# Mutating a nanobody against a Fictibacillus DUF4176 protein

The target is a DUF4176 domain-containing protein from Fictibacillus.

Target sequence: MTEKFPLPIGTVVTLEGSDRPVMIYGRMPIAGDEVLFDYIGCSYPTGHSNSNNNIYFQHCKIQSILHKGYISEEEEDLSIKLEVERERLREDEETSEEGV

Starting nanobody, numbered sequentially: QVQLVESGGGVVQTGDSLMLSCTVSGHTFSKHSMGWFRQTPRKQREFVAAIQPTSLFTIYGNSVKGRFTVSRDNAKNMVYLRMNSLKPEDTAVYFCAVGKGGIVFFDDERLVAYWGQGTQVTVSS

The two are predicted to dock like this:
């Protein structure tokens, strides 16, 4: 995978371990009130029908990009903020694991 | 109380097929992802397969993709693991798992709500 986090929403990817494509519709979700993920998506072409169809995954699990989502100037600005926030939150998780 | 009961484990030969079953009771099965993990003597529990409540999305560990198939029967509250072309490396205790809602758990045990007690699968060379 050659692209850096984050990919824009609307991007369609394949994930390691699955043949069904996934469309990204959110970034940096917290699943189950505990676990930070890079992306939330839905099955393509089925789409999102309810909260039971959410697919949470990390950037490193993306096998290939089938279609890259739209990139506006606002998206470019947000991508920088998301990358910074992701690094900040990963540093906090590292500290929490050491603090038993 | 939620109970998960695995069955179908046993001793088989390399190249054989085997099907594991898991029955879930005391729970709204049709709204939850289901899956399978396995644990070998080498210690870490390994993700095997998961399936969404609607069966529209499945995902497999790299070591089993193409050989194993996960499926579910929401009317019977059952999830299955069909294991084909078994290898000695597949020898493990296999655990049924219920996910927190419809979330598909990709190697992250923190998204598992309930675990079964496990069933042993042993593949002889």
């Amino acid at each position: 995978m050659t692209e850096k986090f984050p990919l824009p929403i609307g991007t369609v990817v394949t994930l390691e371990g699955s043949d069904r494509p996934v469309m990204i519709y959110g970034r940096m979700p917290i699943a189950g009130d505990e676990v930070l993920f890079d992306y939330i998506g839905c099955s393509y072409p089925t789409g999102h029908s309810n909260s039971n169809n959410n697919i949470y995954f990390q950037h490193c699990k993306i096998q290939s990009i089938l279609h890259k989502g739209y990139i506006s100037e606002e998206e470019e600005d947000l991508s920088i903020k998301l990358e910074v926030e992701r690094e900040r939150l990963r540093e906090d998780e590292e500290t929490s694991e050491e603090g038993v | 109380q939620v109970q998960l009961v695995e069955s179908g484990g046993g001793v088989v030969q390399t190249g054989d097929s085997l099907m594991l079953s898991c029955t879930v009771s005391g729970h709204t099965f049709s709204k939850h992802s289901m899956g399978w993990f396995r644990q070998t003597p080498r210690k870490q529990r390994e993700f095997v397969a998961a399936i969404q409540p609607t069966s529209l999305f499945t995902i497999y560990g790299n070591s089993v993709k193409g050989r194993f198939t996960v499926s579910r029967d929401n009317a019977k509250n059952m999830v299955y693991l069909r294991m084909n072309s078994l290898k000695p490396e597949d020898t493990a205790v296999y655990f049924c798992a219920v996910g927190k809602g419809g979330i598909v758990f990709f190697d992250d045990e923190r998204l598992v709500a309930y675990w079964g007690q496990g069933t042993q699968v042993t593949v002889s060379s």

All structures and binding outcomes here come from computational prediction, and none has been measured.

1. Here's what T58D does to this binder: it raises predicted affinity. This CDR2 position already hydrogen-bonds through its backbone to target S18. Aspartate keeps that bond and adds a salt bridge to target R20, a charge pairing that probably explains the gain in this background. The mutant becomes the parent sequence.

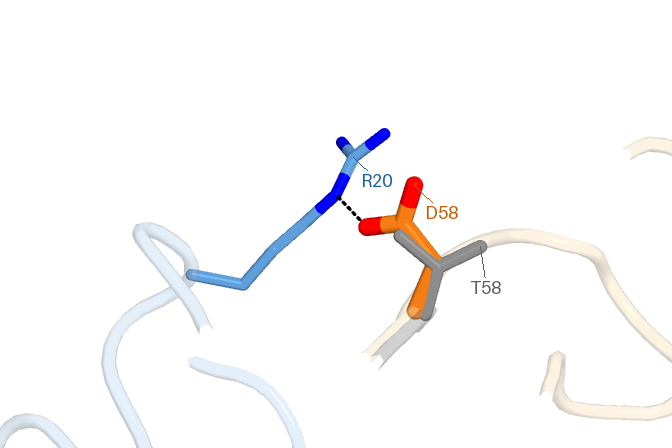
T58D beside target R20, with the old side chain in gray, the new one in orange and the target in blue. Dashes in these pictures mark polar contacts in a single prediction; the text counts only contacts that most of the models share.

2. Predicted affinity following L56F+D107N+D108Y+R110Y drops sharply relative to the parent sequence. In the parent, binder L56 rests on target T46, D107 pairs with target K61, and R110 lies against target V35, which D108 only grazes. The mutant cannot be placed reliably on the target, so there are no new contacts to interpret and no single mutation to blame.

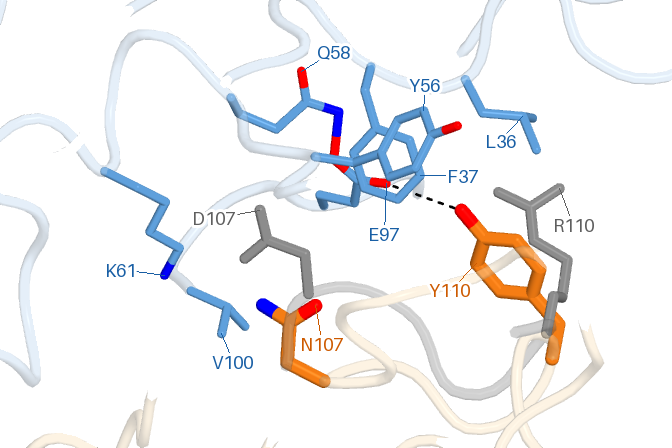
D107N and R110Y, with target residues including L36, F37, Y56 and K61.

3. The L111F mutant should bind about as well as the parent sequence. In CDR3, leucine contacts target F37, and the larger phenylalanine also reaches target L36. Binder Q52 and T54 pick up contacts with target N54 and N52, respectively. These additions bring no clear benefit, so L111 stays.

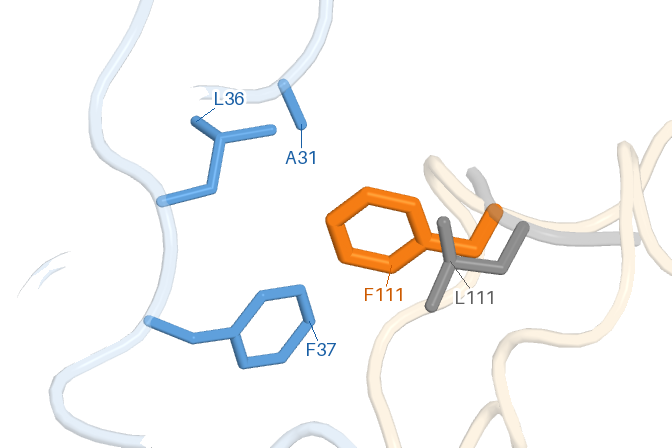
L111F with target A31, L36 and F37.

4. The binder with F57L is predicted to fall far short of the parent sequence. The CDR2 phenylalanine lies across target S18, R20, V22 and I55, while leucine holds only R20 and I55. Binder I59 also loses target S18. New contacts elsewhere don't compensate, which suggests that this patch needs the broad, flat ring.

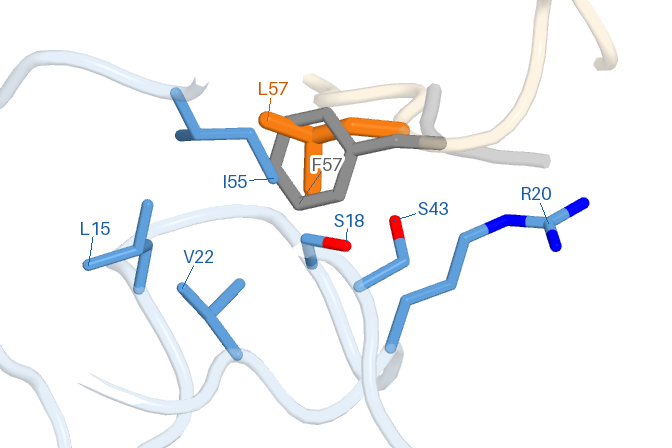
F57L among target L15, S18, R20, V22, S43 and I55.

5. G102S in the binder: likely on par with the parent sequence. This CDR3 glycine skims target N52 and N54, and serine sits just as lightly against target S51 and N52. Binder Q52 gains a hydrogen bond to the target N54 backbone while D107 loses its salt bridge to target K61, possibly an even trade. The mutation is not kept.

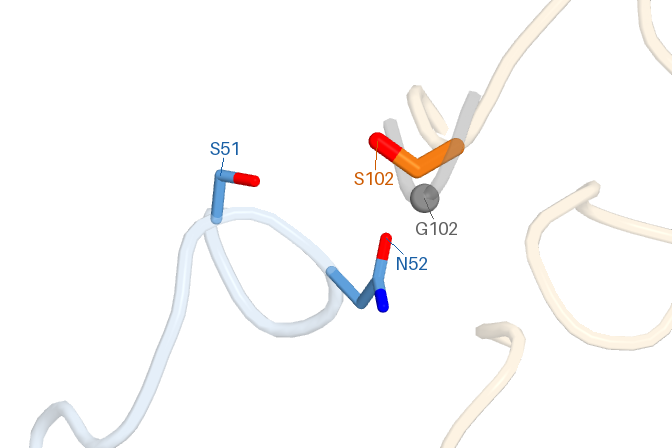
G102S next to target S51 and N52.

6. Let's talk about T54D. It is predicted to help binding. Threonine at this CDR2 position has no stable contact, whereas aspartate hydrogen-bonds to target N53. A short carboxylate is a good acceptor for an asparagine amide, which may explain the gain. Binder Q52 also picks up target I55, and L111 picks up target A31. The parent sequence now carries T54D+T58D.

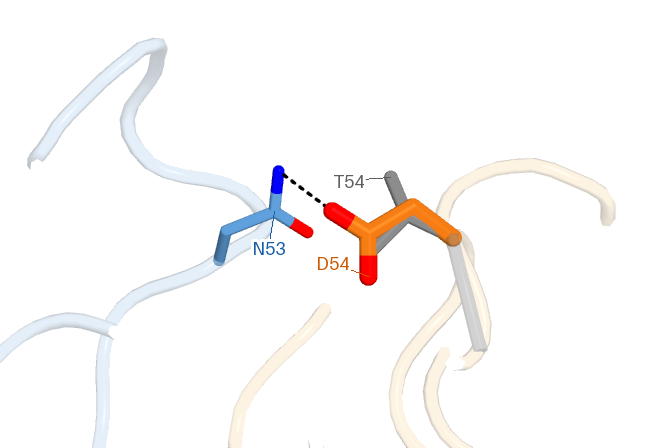
T54D beside target N53.

7. Here's what I59G does: it lowers predicted affinity. The CDR2 isoleucine covers target G17 and S18, which glycine can only brush. Removing the side chain probably costs packing and loosens the backbone beside this target loop. Farther away, binder R110 and L111 lose target V35 and A31, respectively. I59 stays.

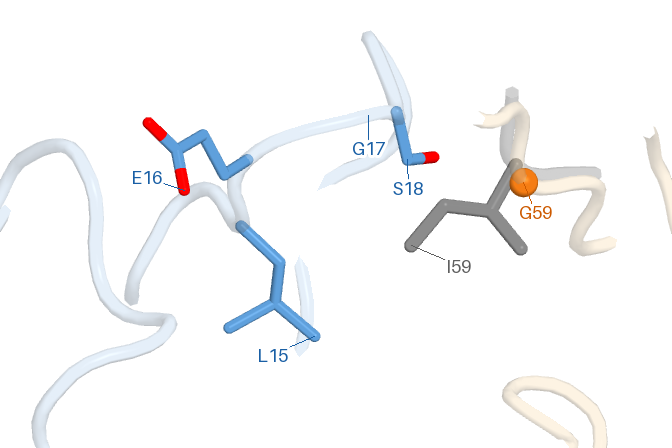
I59G alongside target L15, E16, G17 and S18.

8. Computed affinity following F106E is roughly maintained relative to the parent sequence. The CDR3 phenylalanine leans on target K61, and glutamate forms a salt bridge with it instead. Lysine offers both a hydrocarbon stem and a charged tip, so one interaction plausibly substitutes for the other. The parent is unchanged.

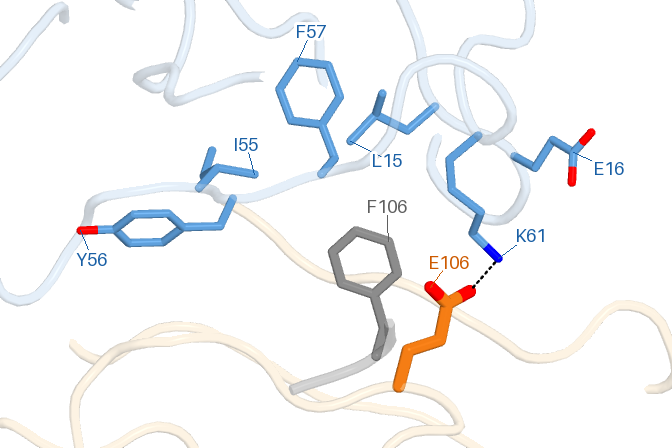
F106E with target residues including L15, Y56 and K61.

9. The D58T mutant should bind much as the parent sequence does. This reversion gives up the salt bridge to target R20 but keeps the backbone hydrogen bond to target S18, and binder P53 gains contact with target N53. With D54 present, the bridge seems to matter less than it did in the first mutant. D58 is retained.

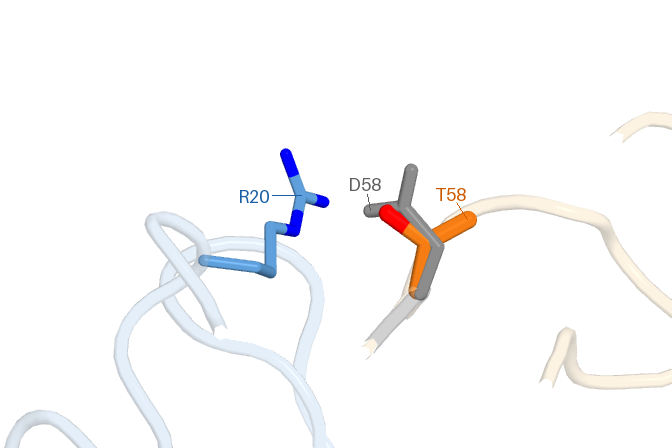
D58T beside target R20.

10. The binder with D54E is expected to underperform the parent sequence. Glutamate still hydrogen-bonds to target N53 and also reaches target N50, but binder Q52 loses target I55 and binder F57 loses target L15. The longer side chain may shift CDR2 enough to outweigh the added bond. D54 stays.

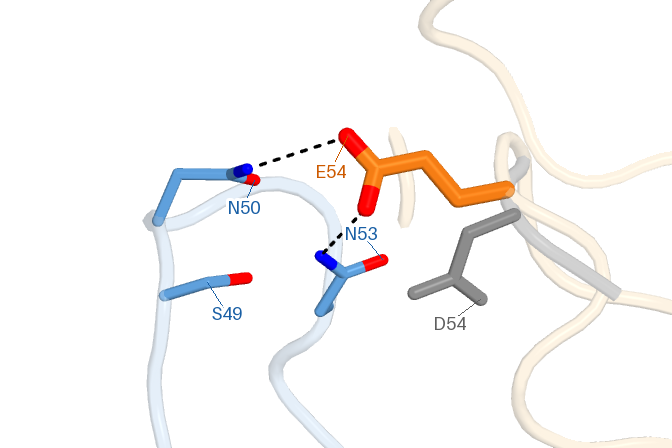
D54E with target S49, N50 and N53.

11. Q52I+I103L+D108N+L111F: likely a better binder than the parent sequence. I52 stays against target N53 but gives up glutamine's hydrogen bonds to the target backbone and its contact with target I55. L103 keeps target Y56 and loses A31, N108 lets go of target V35, and F111 trades target A31 for L36 while keeping F37. Binder P53 gains target N53. With so much lost, the contacts don't readily explain the improvement, and no single mutation can be credited. All four join the parent sequence.

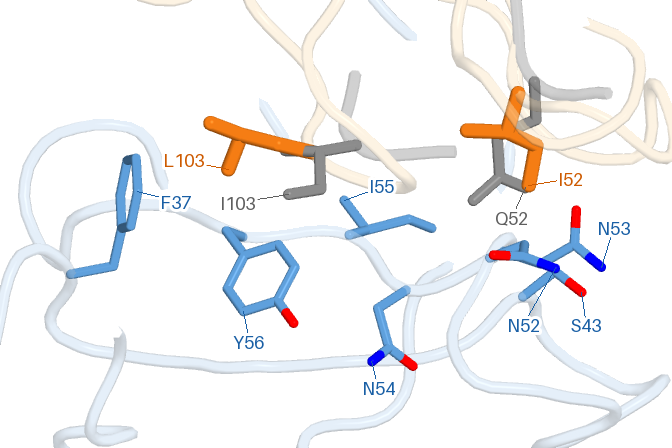
Q52I and I103L, with target residues including N53, N54, I55 and Y56.

12. Next is P53G+L56G+D58T+F106A. It is predicted to hurt binding badly. G53 only grazes target N52 and N53, where proline sat firmly, and G56 loses both target T46 and the backbone hydrogen bond to target R20. T58 drops the salt bridge, and A106 loses contacts that were already faint. The glycines may make CDR2 too flexible, though their effect isn't isolated. None is kept.

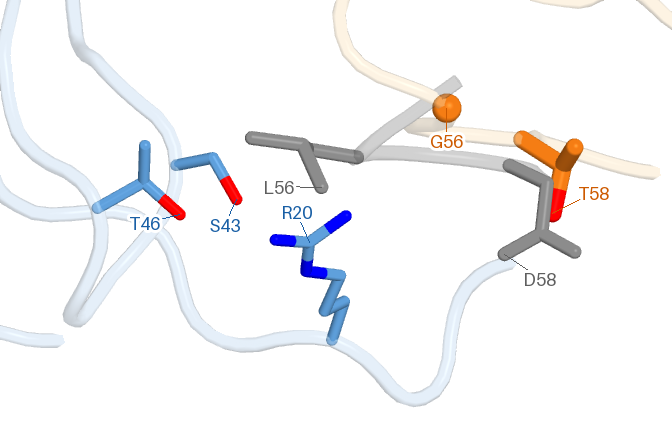
D58T and L56G with target R20, S43 and T46.

13. Here's what K31Q+P53L+L103E+D107E does: it greatly lowers predicted affinity. In CDR1, Q31 keeps target N52 and adds a hydrogen bond to target N50. However, L53 comes away from target N52 and N53, and neighboring D54 loses part of its hold on N53. E103 still touches target Y56, while E107 fails to keep the bridge to target K61 despite its unchanged charge. Any of these losses could contribute, and the parent sequence stands.

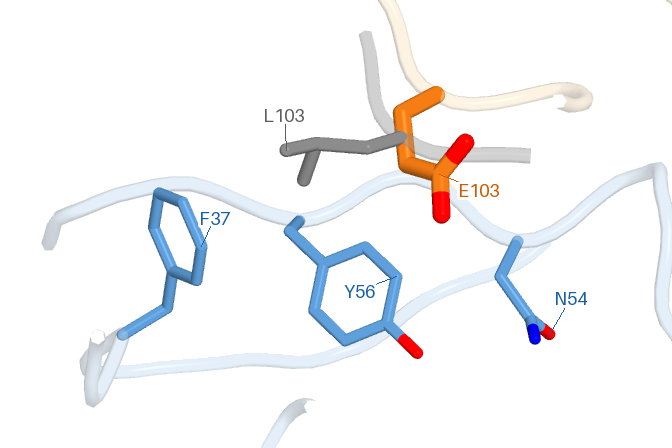
L103E with target F37, N54 and Y56.

14. Modelled affinity following K31Y+F57H+G102E+V104L falls far below that of the parent sequence. In the parent, K31 touches target N52, G102 and V104 lie lightly against target N54 and Y56, and F57 covers the patch around target V22. No dependable binding arrangement emerges for the mutant. A smaller, more polar ring at 57 is one suspect, given F57L, but the cause is unresolved.

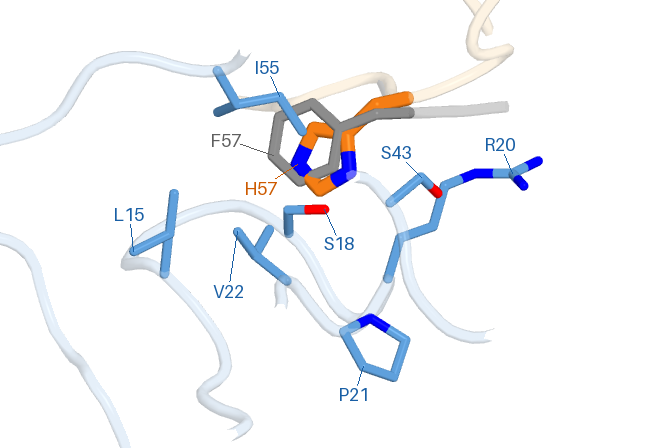
F57H among target residues including S18, R20, V22 and I55.

15. The P53Y+F57I+D58E+F111L mutant should bind far less tightly than the parent sequence. It replaces the proline on target N52 and N53, the ring on target V22 and I55, the aspartate paired with target R20, and the ring on target L36 and F37. Its position on the target is too uncertain to read contacts from, so disrupted CDR2 packing is only a guess.

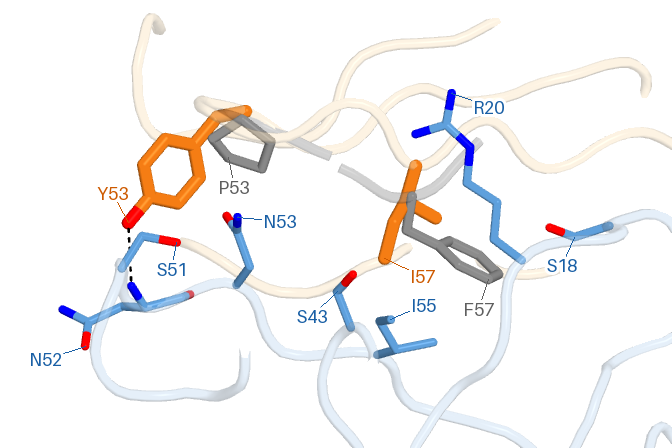
F57I and P53Y, with target residues including R20, N52, N53 and I55.

16. The binder with G102S, made this time on the current parent sequence, is predicted to underperform it by a wide margin. Where glycine made only glancing contact, serine hydrogen-bonds to the target S51 backbone and presses on target N52. Meanwhile, binder P53 loses its packing on target N53, and D54 its backbone hydrogen bond there. Since G102S was neutral earlier, the mutations kept in between may have left less room for a side chain. G102 stays.

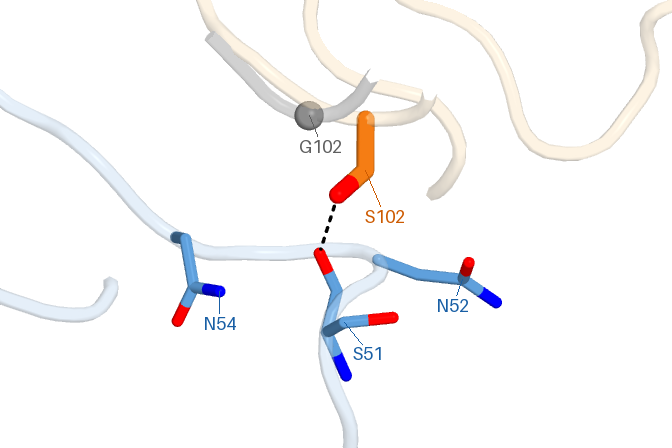
G102S with target S51, N52 and N54.

17. F57M in the binder: likely a much poorer binder than the parent sequence. Methionine keeps target R20, V22 and I55 and adds L15, but like leucine it loses S18. Binder P53 and D54 also loosen their hold on target N53. Hydrophobicity alone seems insufficient here, and a flexible chain apparently can't stand in for a rigid ring.

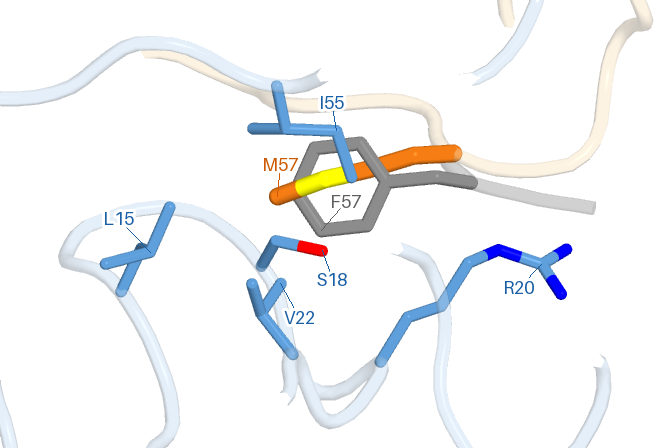
F57M among target L15, S18, R20, V22 and I55.

18. Let's talk about F111K. It is predicted to hurt binding severely. Phenylalanine sits on target L36 and F37, while the lysine mutant yields no trustworthy model of the complex. Putting a charge against those nonpolar side chains is a plausible cause, since both leucine and phenylalanine are tolerated there. F111 stays.

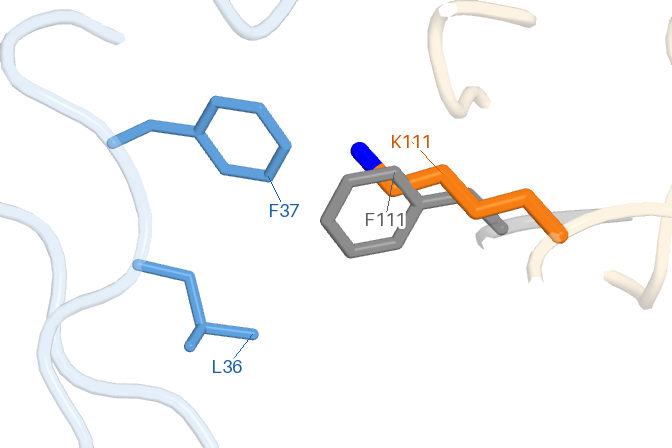
F111K beside target L36 and F37.

The best design is mutant 11, which carries Q52I+T54D+T58D+I103L+D108N+L111F and is predicted to bind far better than the starting nanobody, with a confidently modelled interface.

Final sequence: QVQLVESGGGVVQTGDSLMLSCTVSGHTFSKHSMGWFRQTPRKQREFVAAIIPDSLFDIYGNSVKGRFTVSRDNAKNMVYLRMNSLKPEDTAVYFCAVGKGGLVFFDNERFVAYWGQGTQVTVSS

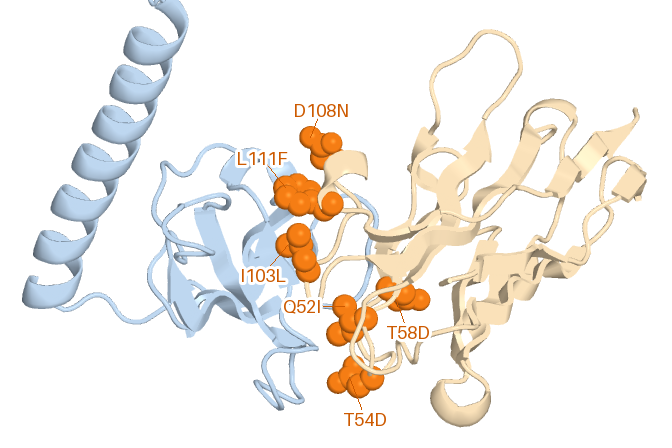
The final complex, with the target in pale blue, the binder in pale orange and the side chains that differ from the start as orange spheres.

So what does this target want? The predictions favor an interface built mainly on CDR2. Keep binder F57 over target S18, R20, V22 and I55, and I59 against target G17 and S18, where framework Y60 and K65 also hold the loop. At target N52 and N53, they favor P53 followed by a short acceptor, with aspartate at 54 ahead of threonine or glutamate. Binder D58 pairs with target R20, although threonine does about as well once D54 is present.

In CDR3, the predictions favor a hydrophobic residue at 111 against target F37, and glycine is the safer choice at 102. The best design also places L103 on target Y56 and D107 opposite target K61, though neither position is tested alone. Position 106 tolerates glutamate in the background tried.

Avoid nonaromatic replacements at 57, glycine at 59 and lysine at 111. Be wary of replacing P53, since every combination that does so is predicted to bind far worse. Finally, recheck a neutral mutation whenever the parent sequence changes, because its effect can change too.